Substitutions in a minibinder against a Spo0A C-terminal domain-containing protein

The target is the sporulation initiation factor Spo0A C-terminal domain-containing protein from Mediterraneibacter.

Target sequence: MILYQTPMAGRIRRLLIQLGATPNYIGYRYLVEAICLSLVDPQNLELITKKIYLEVATTYQTTGSAVERNIRTVLEIIWREQTPMLKKIIGNGIRNRPCISQFIGYICSWIEDGNITVVPMQRPEDEIDEEADFREMVINAKRAWFEYTRTHANPDLKF

Starting binder sequence: PSEKEKIKATKEKLEKLLVDTKELLEEAPDKLVGIKETLRHLIDLIENMIENIEAIDDSDFAQEMFDIVNSIYNLIEQYVKRNQ

Predicted structure:
């Protein structure tokens, strides 16, 4: 079953774009599927990462090692970009890039805390800068659009 | 619906959003300088998307980008209402 097209996946896709990932990387689809699988099975958030990779690999007709490799590429991009959204999700105390399983755990926890759909996020008053947040959202949306058009575009596109 | 029809539908939604975003820029108090500058950048992005979206051969990506810019618009619109 492909979870990529579900409404839940839609929210995850938008979150990954805000983290600096773009759909031009095949690992983007794999990561979305992996996060959806982790959310659908709430009984084991410590689920063995290999099992998740194998389920994604079956869905996309590839190998578990290819899934892992391509997800790692996307995680490296997200880590390199150091977006404000990343800092909100993982906190300021994380100094080294999380492994794939830790990263998926942070995303799942962020979503399960209701931050995307139900309850406004509570922040200390002196750390709230909504205007800066909106500006960063537009910057990240621009990045996603222009990176995609640069790598997948018809050569006849005009800018 | 075909891929081309889906993209054209998304383009129509972007055209409506562009009108709404331009209206929000006009309605936002002039003292909200940072918000108005962000709205101008959002308008520029939406205009570029409208101009180029039919050259994109991926309706899922097109819809995804619409959902993102629409979400940004809604958040800014709520902010403007709170600060009028």
């Amino acid at each position: 079953m492909i979870l990529y097209q579900t409404p839940m996946a839609g929210r995850i896709r938008r979150l990954l774009i805000q983290l600096g990932a773009t759909p031009n990387y095949i690992g983007y689809r794999y990561l979305v599927e992996a996060i959806c699988l982790s959310l659908v099975d709430p009984q084991n958030l410590e689920l063995i990462t290999k099992k998740i990779y194998l389920e994604v690999a079956t869905t996309y007709q590839t190998t578990g090692s290819a899934v892992e490799r391509n997800i790692r590429t996307v995680l490296e991009i997200i880590w390199r970009e150091q977006t404000p959204m990343l800092k909100k999700i993982i906190g300021n105390g994380i100094r080294n890039r999380p492994c794939i399983s830790q990263f998926i755990g942070y995303i799942c926890s962020w979503i399960e805390d209701g931050n995307i759909t139900v309850v406004p996020m509570q922040r200390p008053e002196d750390e709230i800068d909504e205007e800066a947040d909106f500006r960063e959202m537009v910057i990240n949306a621009k990045r996603a659009w222009f990176e995609y058009t640069r790598t997948h575009a018809n050569p006849d596109l005009k800018f | 619906p075909s891929e081309k029809e889906k993209i054209k539908a998304t383009k129509e939604k972007l055209e409506k959003l562009l009108v709404d975003t331009k209206e929000l820029l006009e309605e936002a108090p002039d003292k909200l300088v940072g918000i108005k500058e962000t709205l101008r950048h959002l308008i520029d992005l939406i205009e570029n998307m409208i101009e180029n979206i039919e050259a994109i051969d991926d309706s899922d990506f097109a819809q995804e980008m619409f959902d993102i810019v629409n979400s940004i618009y809604n958040l800014i619109e709520q902010y403007v209402k709170r600060n009028q």

All structures and binding effects here are computed, and experiments might show something different.

The first mutant of the binder is Thr38Asn + Met65Ile + Ile68Val + Tyr79Arg. On the target, Thr38 originally touches Phe134, Met65 meets Ala141 and Trp145, Ile68 meets Arg14 and Ile17, and Tyr79 lies against Glu130, Glu131 and Phe134. The combination is expected to reduce affinity, so the starting design remains the parent. Arg79 forms salt bridges with target Glu127 and Glu130 but loses tyrosine's hydrogen bond to Glu131, while Ile65 and Val68 no longer reach target Ala141 and Ile17. These losses may outweigh the new polar contacts.

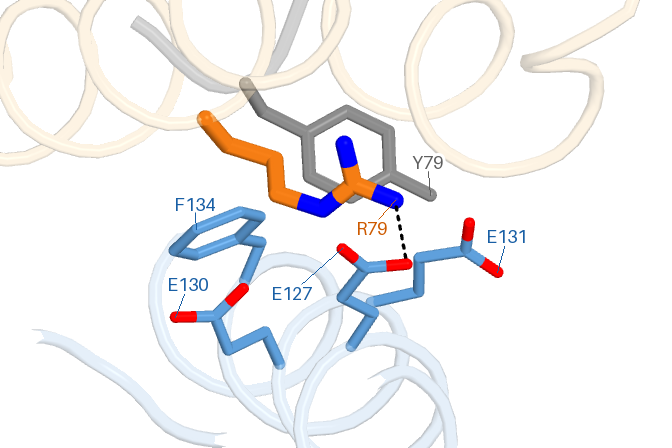
Tyr79Arg near target Glu127, Glu130, Glu131 and Phe134, with the old side chain gray, the new one orange and target residues blue. The close-ups each come from a single predicted structure, whose polar contacts are dashed; only those that persist from model to model count as bonds in the text.

Leu45Phe + Glu51Gln + Asn52Asp alters binder helix 2, where Leu45 rests on target Ala141, Lys142 and Trp145, Glu51 grazes target Lys158, and Asn52 contacts target residues 157 to 159. The set is predicted to be neutral and is not kept. Phe45 retains leucine's partners, suggesting room for a ring, and Asp52 lets go of the target's tail.

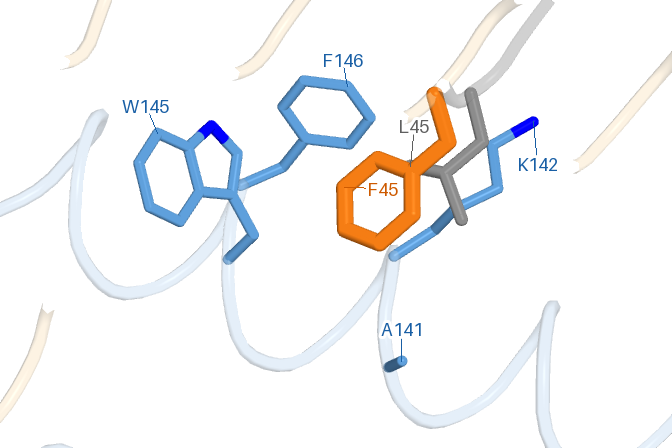
Leu45Phe beside target Ala141, Lys142, Trp145 and Phe146.

Gly34Asn adds a side chain where helix 2 only brushes target Glu131. It comes out ahead in the prediction and becomes the parent. Asn34 lies against Glu131 and hydrogen-bonds to it, which probably accounts for the gain.

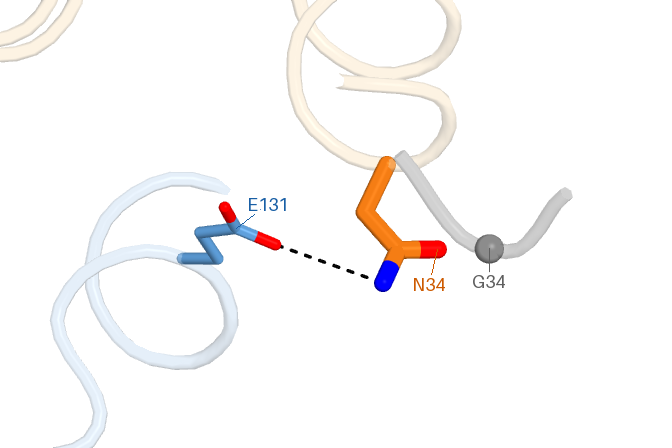
Gly34Asn beside target Glu131.

Asn34Phe + His41Phe + Leu42Gln + Met65Leu replaces the residues that hydrogen-bond to target Glu131 and Lys142, the leucine on target Val138 and the methionine on target Ala141 and Trp145. It is predicted to be strongly deleterious. Leu65 preserves methionine's contacts, but both hydrogen bonds vanish, the binder shifts, and its Asp58 leaves target Tyr148. The loss of polar anchors is a plausible cause.

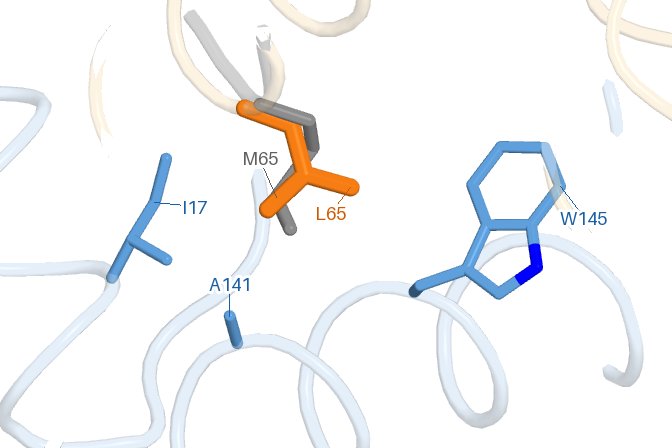
Met65Leu with target Ile17, Ala141 and Trp145, the parent overlaid on the new pose.

In Ala55Glu + Asp60Lys + Phe61Trp, the original alanine touches target Leu157, the aspartate skims target Arg29, and the phenylalanine sits against target Asn24, Trp145 and Tyr148. The prediction puts this mutant behind the parent. Lys60 finds no lasting partner, and Trp61 meets target Ala144 and Tyr148 but not Trp145, so the larger ring may fit less well.

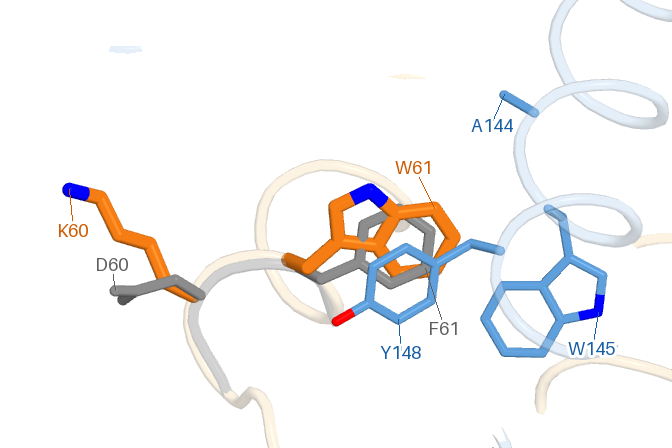
Phe61Trp and Asp60Lys with target Ala144, Trp145 and Tyr148, the parent overlaid on the new pose.

Ile68Arg puts a charge on helix 3 where isoleucine touches target Ile17. Affinity is expected to stay about the same, and the parent is retained. In a shifted pose, Arg68 forms a salt bridge with target Glu81 but also approaches target Arg80, so attraction and repulsion may cancel.

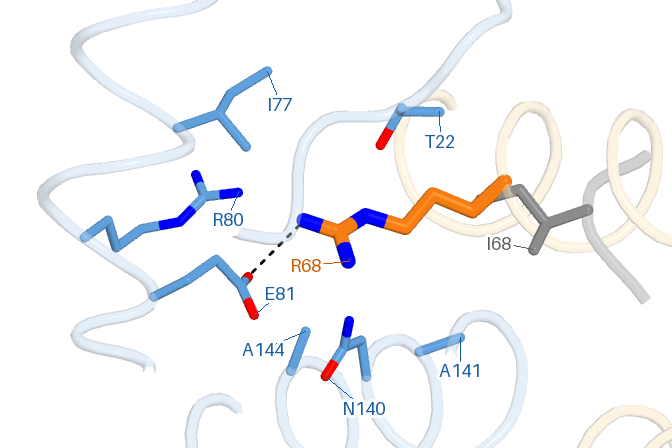
Ile68Arg among target residues including Arg80, Glu81 and Ala141.

Lys16Glu + His41Glu + Lys81Glu changes two lysines that make no stable contact and the histidine that hydrogen-bonds to target Lys142. The substitutions are predicted to be harmless but are not adopted. Glu41 forms a salt bridge with Lys142, apparently an even trade of one polar interaction for another.

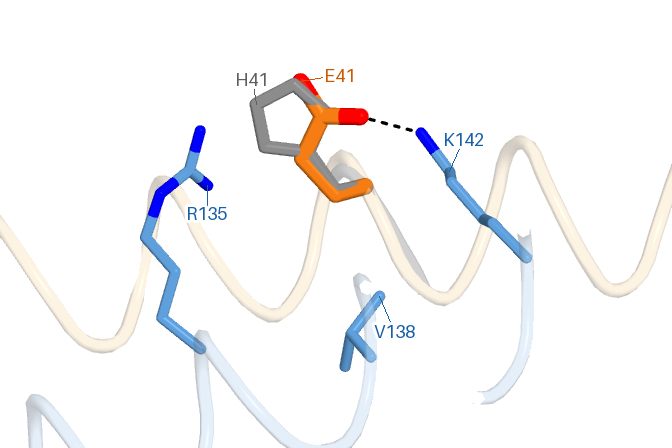
His41Glu with target Arg135, Val138 and Lys142, the parent overlaid on the new pose.

His41Leu + Asn48Asp + Met49Ile + Asn52His replaces the same histidine and three residues around target Trp145: Asn48 hydrogen-bonds to it, Met49 leans on it and Asn52 grazes it. This mutant comes out level in the prediction and is set aside. Asp48 keeps the hydrogen bond, and Ile49 and His52 both contact the ring. Leu41 cannot hydrogen-bond to target Lys142, so that bond is either of modest value or compensated here.

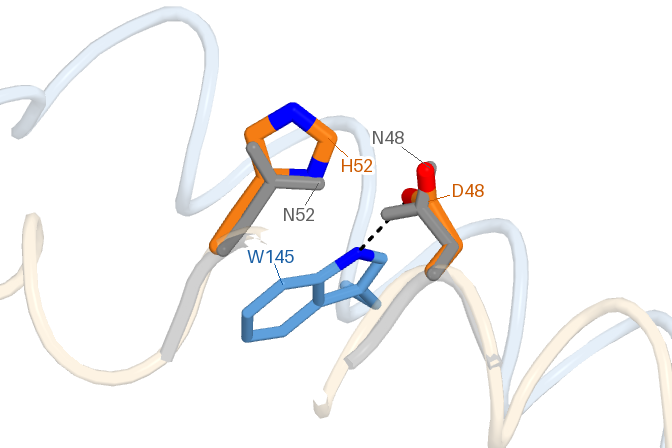
Asn52His and Asn48Asp around target Trp145, the parent overlaid on the new pose.

Ile76Lys changes a helix 3 residue that rests on target Phe134. It is expected to reduce affinity sharply. Lys76 still reaches the ring, so the contacts alone do not explain the drop. A likely cost is placing a charged group, with no counter-charge on the target, where a branched hydrophobic side chain sat.

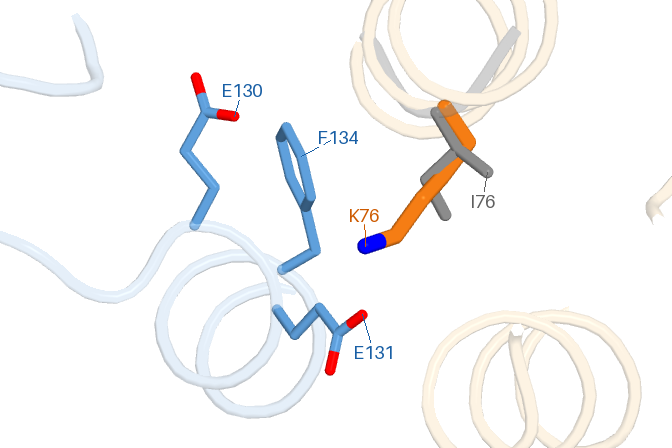
Ile76Lys with target Glu130, Glu131 and Phe134, the parent overlaid on the new pose.

Asn34Glu + His41Asp + Ile56Val + Ile68Lys alters the partners of target Glu131, Lys142 and Ile17, along with Ile56, which spans target Trp145, Tyr148 and Thr149. The predicted effect is neutral, and the parent stands. The binder shifts, with Glu34, Asp41 and Lys68 forming salt bridges to target Arg135, Lys142 and Glu81, respectively, while the shorter Val56 loses Thr149. The new charge pairs seem only to replace what is given up.

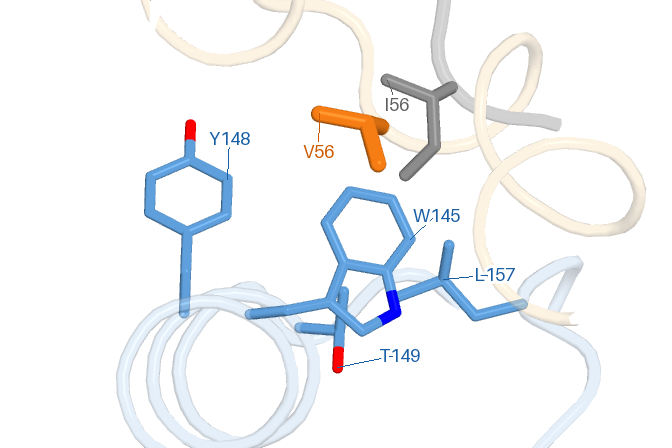
Ile56Val with target Trp145, Tyr148, Thr149 and Leu157.

Thr38Asp + His41Tyr + Ile53Trp + Ile76Trp affects Thr38 and Ile76 on target Phe134, His41 on target Lys142 and Ile53 on target Trp145. It comes out far behind in the prediction. The binder cannot be placed reliably, so its new contacts are unknown. A charge beside Phe134 or crowding by the tryptophans could be responsible.

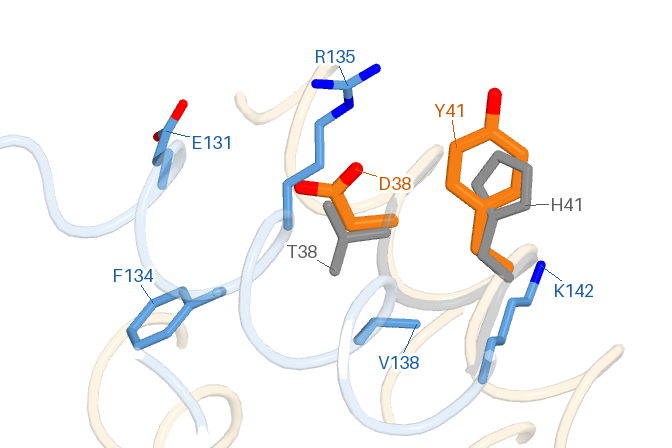
Thr38Asp and His41Tyr laid onto the parent's pose, near target Phe134, Val138 and Lys142.

In Leu45Tyr + Asp58Ile + Glu64Met + Arg82Lys, the leucine beside target Trp145 changes along with three charged residues. Asp58 hydrogen-bonds to target Tyr148, Glu64 engages target Tyr4, Tyr28 and Arg29, and Arg82 pairs with target Glu130. The mutant is predicted to be very harmful. Tyr45 keeps leucine's contacts and adds a hydrogen bond to the backbone of target Ala141, but the binder moves, Ile58 and Lys82 disengage, and Met64 touches only target Pro23. The lost polar contacts are the likelier cause.

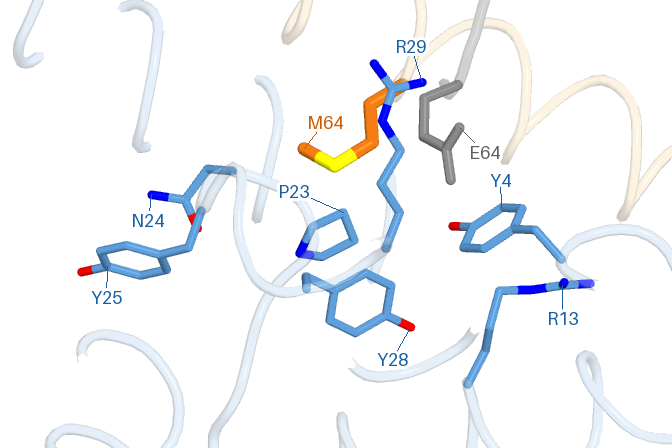
Glu64Met among target residues including Tyr4, Pro23, Tyr28 and Arg29.

Met49Ile + Glu51Ala + Gln63Glu + Ser71Gln changes the methionine on target Trp145, the serine on target Arg14 and two residues without regular partners. It is expected to enhance affinity and becomes the parent. Ile49 stays on Trp145, while Gln71 lies against target Ile26 and Tyr30 and hydrogen-bonds to Tyr30 and Asn70. Binder Ile72 also gains target Ile26, and binder Asn74 bonds to the backbone of target Gln61. This engagement of helix 3 may explain the gain, although no substitution is isolated.

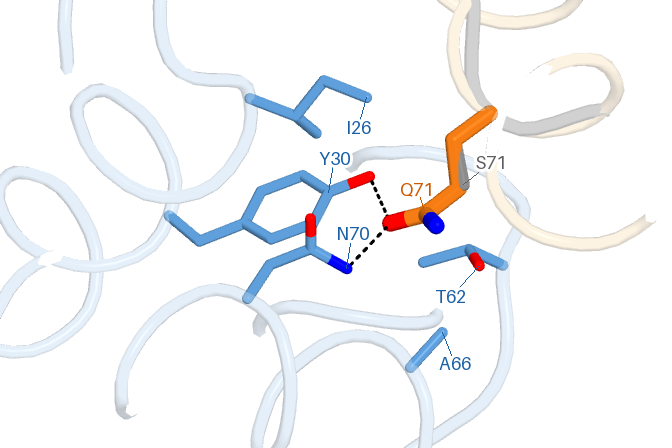
Ser71Gln with target Ile26, Tyr30 and Asn70, the earlier parent overlaid on the new pose.

Gln71Gly + Gln78Met + Lys81Glu removes that glutamine side chain, replaces Gln78, which contacts target Thr59, Tyr60 and Gln61, and reverses the charge of an unengaged lysine. The set is predicted to be beneficial and is carried forward. Gly71 makes little contact, but Met78 lies against target Ile2 and Tyr60, and binder Glu64, Asp67 and Leu75 gain contacts with target Arg69, Ala66 and Ile26, respectively. Glycine may let helix 3 settle closer while methionine adds hydrophobic contact, but their shares cannot be separated.

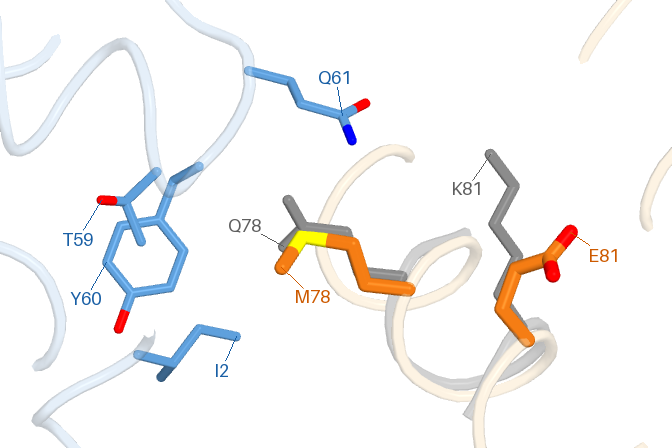
Gln78Met and Lys81Glu with target Ile2, Thr59, Tyr60 and Gln61.

Leu45Arg replaces the leucine lying on target Ala141, Lys142 and Trp145. A large reduction in affinity is predicted, and no dependable binding pose emerges. Since phenylalanine and tyrosine both keep these contacts, the problem is probably less one of size than of positive charge in a hydrophobic site next to Lys142.

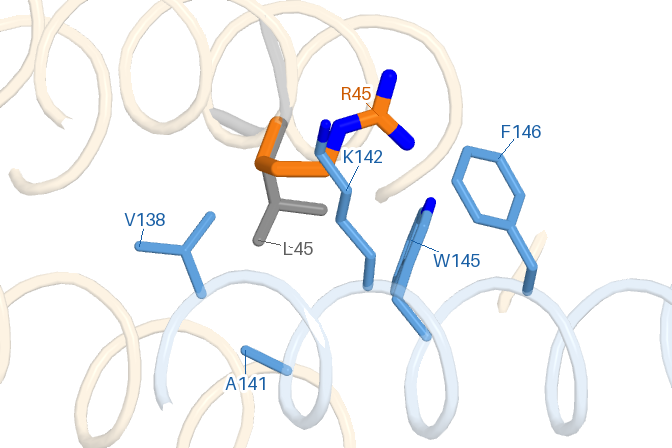
Leu45Arg laid onto the parent's pose, near target Ala141, Lys142 and Trp145.

Gly71Ala adds a methyl group where glycine just skims target Ile26 and Tyr30. It comes out behind in the prediction. Ala71 and binder Ile72 now touch Ile26, and binder Leu75 loses it, as was the case with Gln71. Even a small side chain here may keep helix 3 from its preferred seating.

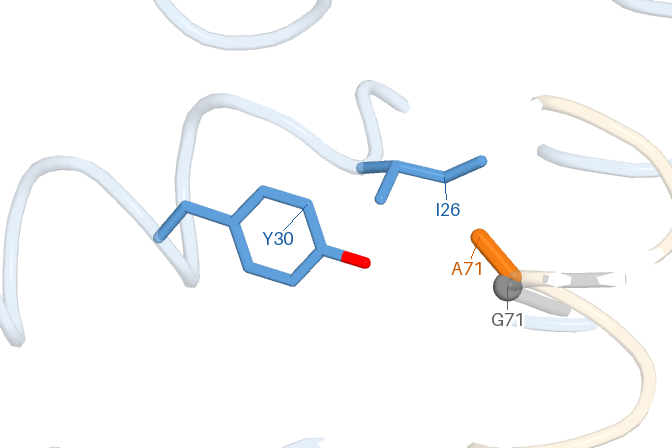
Gly71Ala beside target Ile26 and Tyr30.

Leu42Gln + Glu64Gln + Leu75Lys changes the partners of target Val138 and Arg69, together with Leu75, which touches target Ile26, Arg29, Tyr60, Phe134 and Met137. The mutant is predicted to be highly deleterious. Lys75 retains only Phe134 and Met137, Gln42 scarcely reaches Val138, and binder Gln64 and Asp67 lose Arg69. Polar replacements for the two leucines probably loosen the hydrophobic center of the interface.

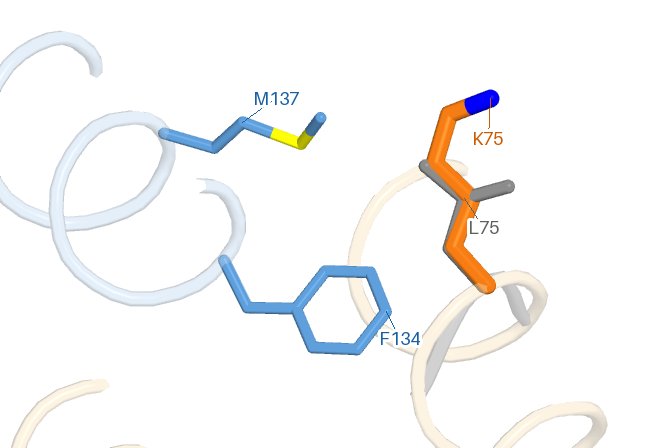
Leu75Lys with target Phe134 and Met137, the parent overlaid on the new pose.

The best design carries Gly34Asn + Met49Ile + Glu51Ala + Gln63Glu + Ser71Gly + Gln78Met + Lys81Glu. It comes out far ahead of the starting design in the prediction, with a confidently modelled interface.

Final binder sequence: PSEKEKIKATKEKLEKLLVDTKELLEEAPDKLVNIKETLRHLIDLIENIIANIEAIDDSDFAEEMFDIVNGIYNLIEMYVERNQ

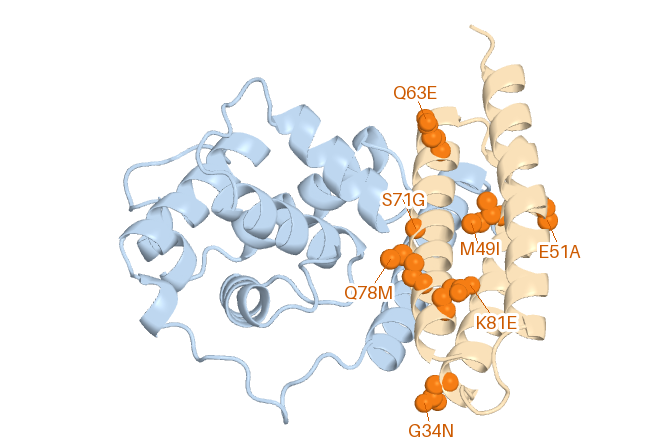
The final complex, with the target pale blue, the binder pale orange and side chains that differ from the start as orange spheres.

The predictions favor a hydrophobic binder face along the target helix that runs through Phe134, Val138, Ala141, Trp145 and Tyr148. Binder Ile35, Leu42, Leu45, Ile49, Ile56, Phe61, Met65, Ile72 and Ile76 supply it, and Leu75 and Met78 extend it toward target Ile26 and Tyr60. Glycine is preferred to alanine at binder position 71. Around this face, the predictions favor polar partners: binder Asn34 and Tyr79 for target Glu131, binder Asp58 for target Tyr148, and binder Arg82 for target Glu130, although only Asn34 is tested alone. Binder positions 41 and 68 accept varied side chains, and new salt bridges there bring no evident gain. The clearest thing to avoid is positive charge at binder positions 45 and 76. Combined substitutions also argue, less directly, against lysine at 75 and glutamine at 42.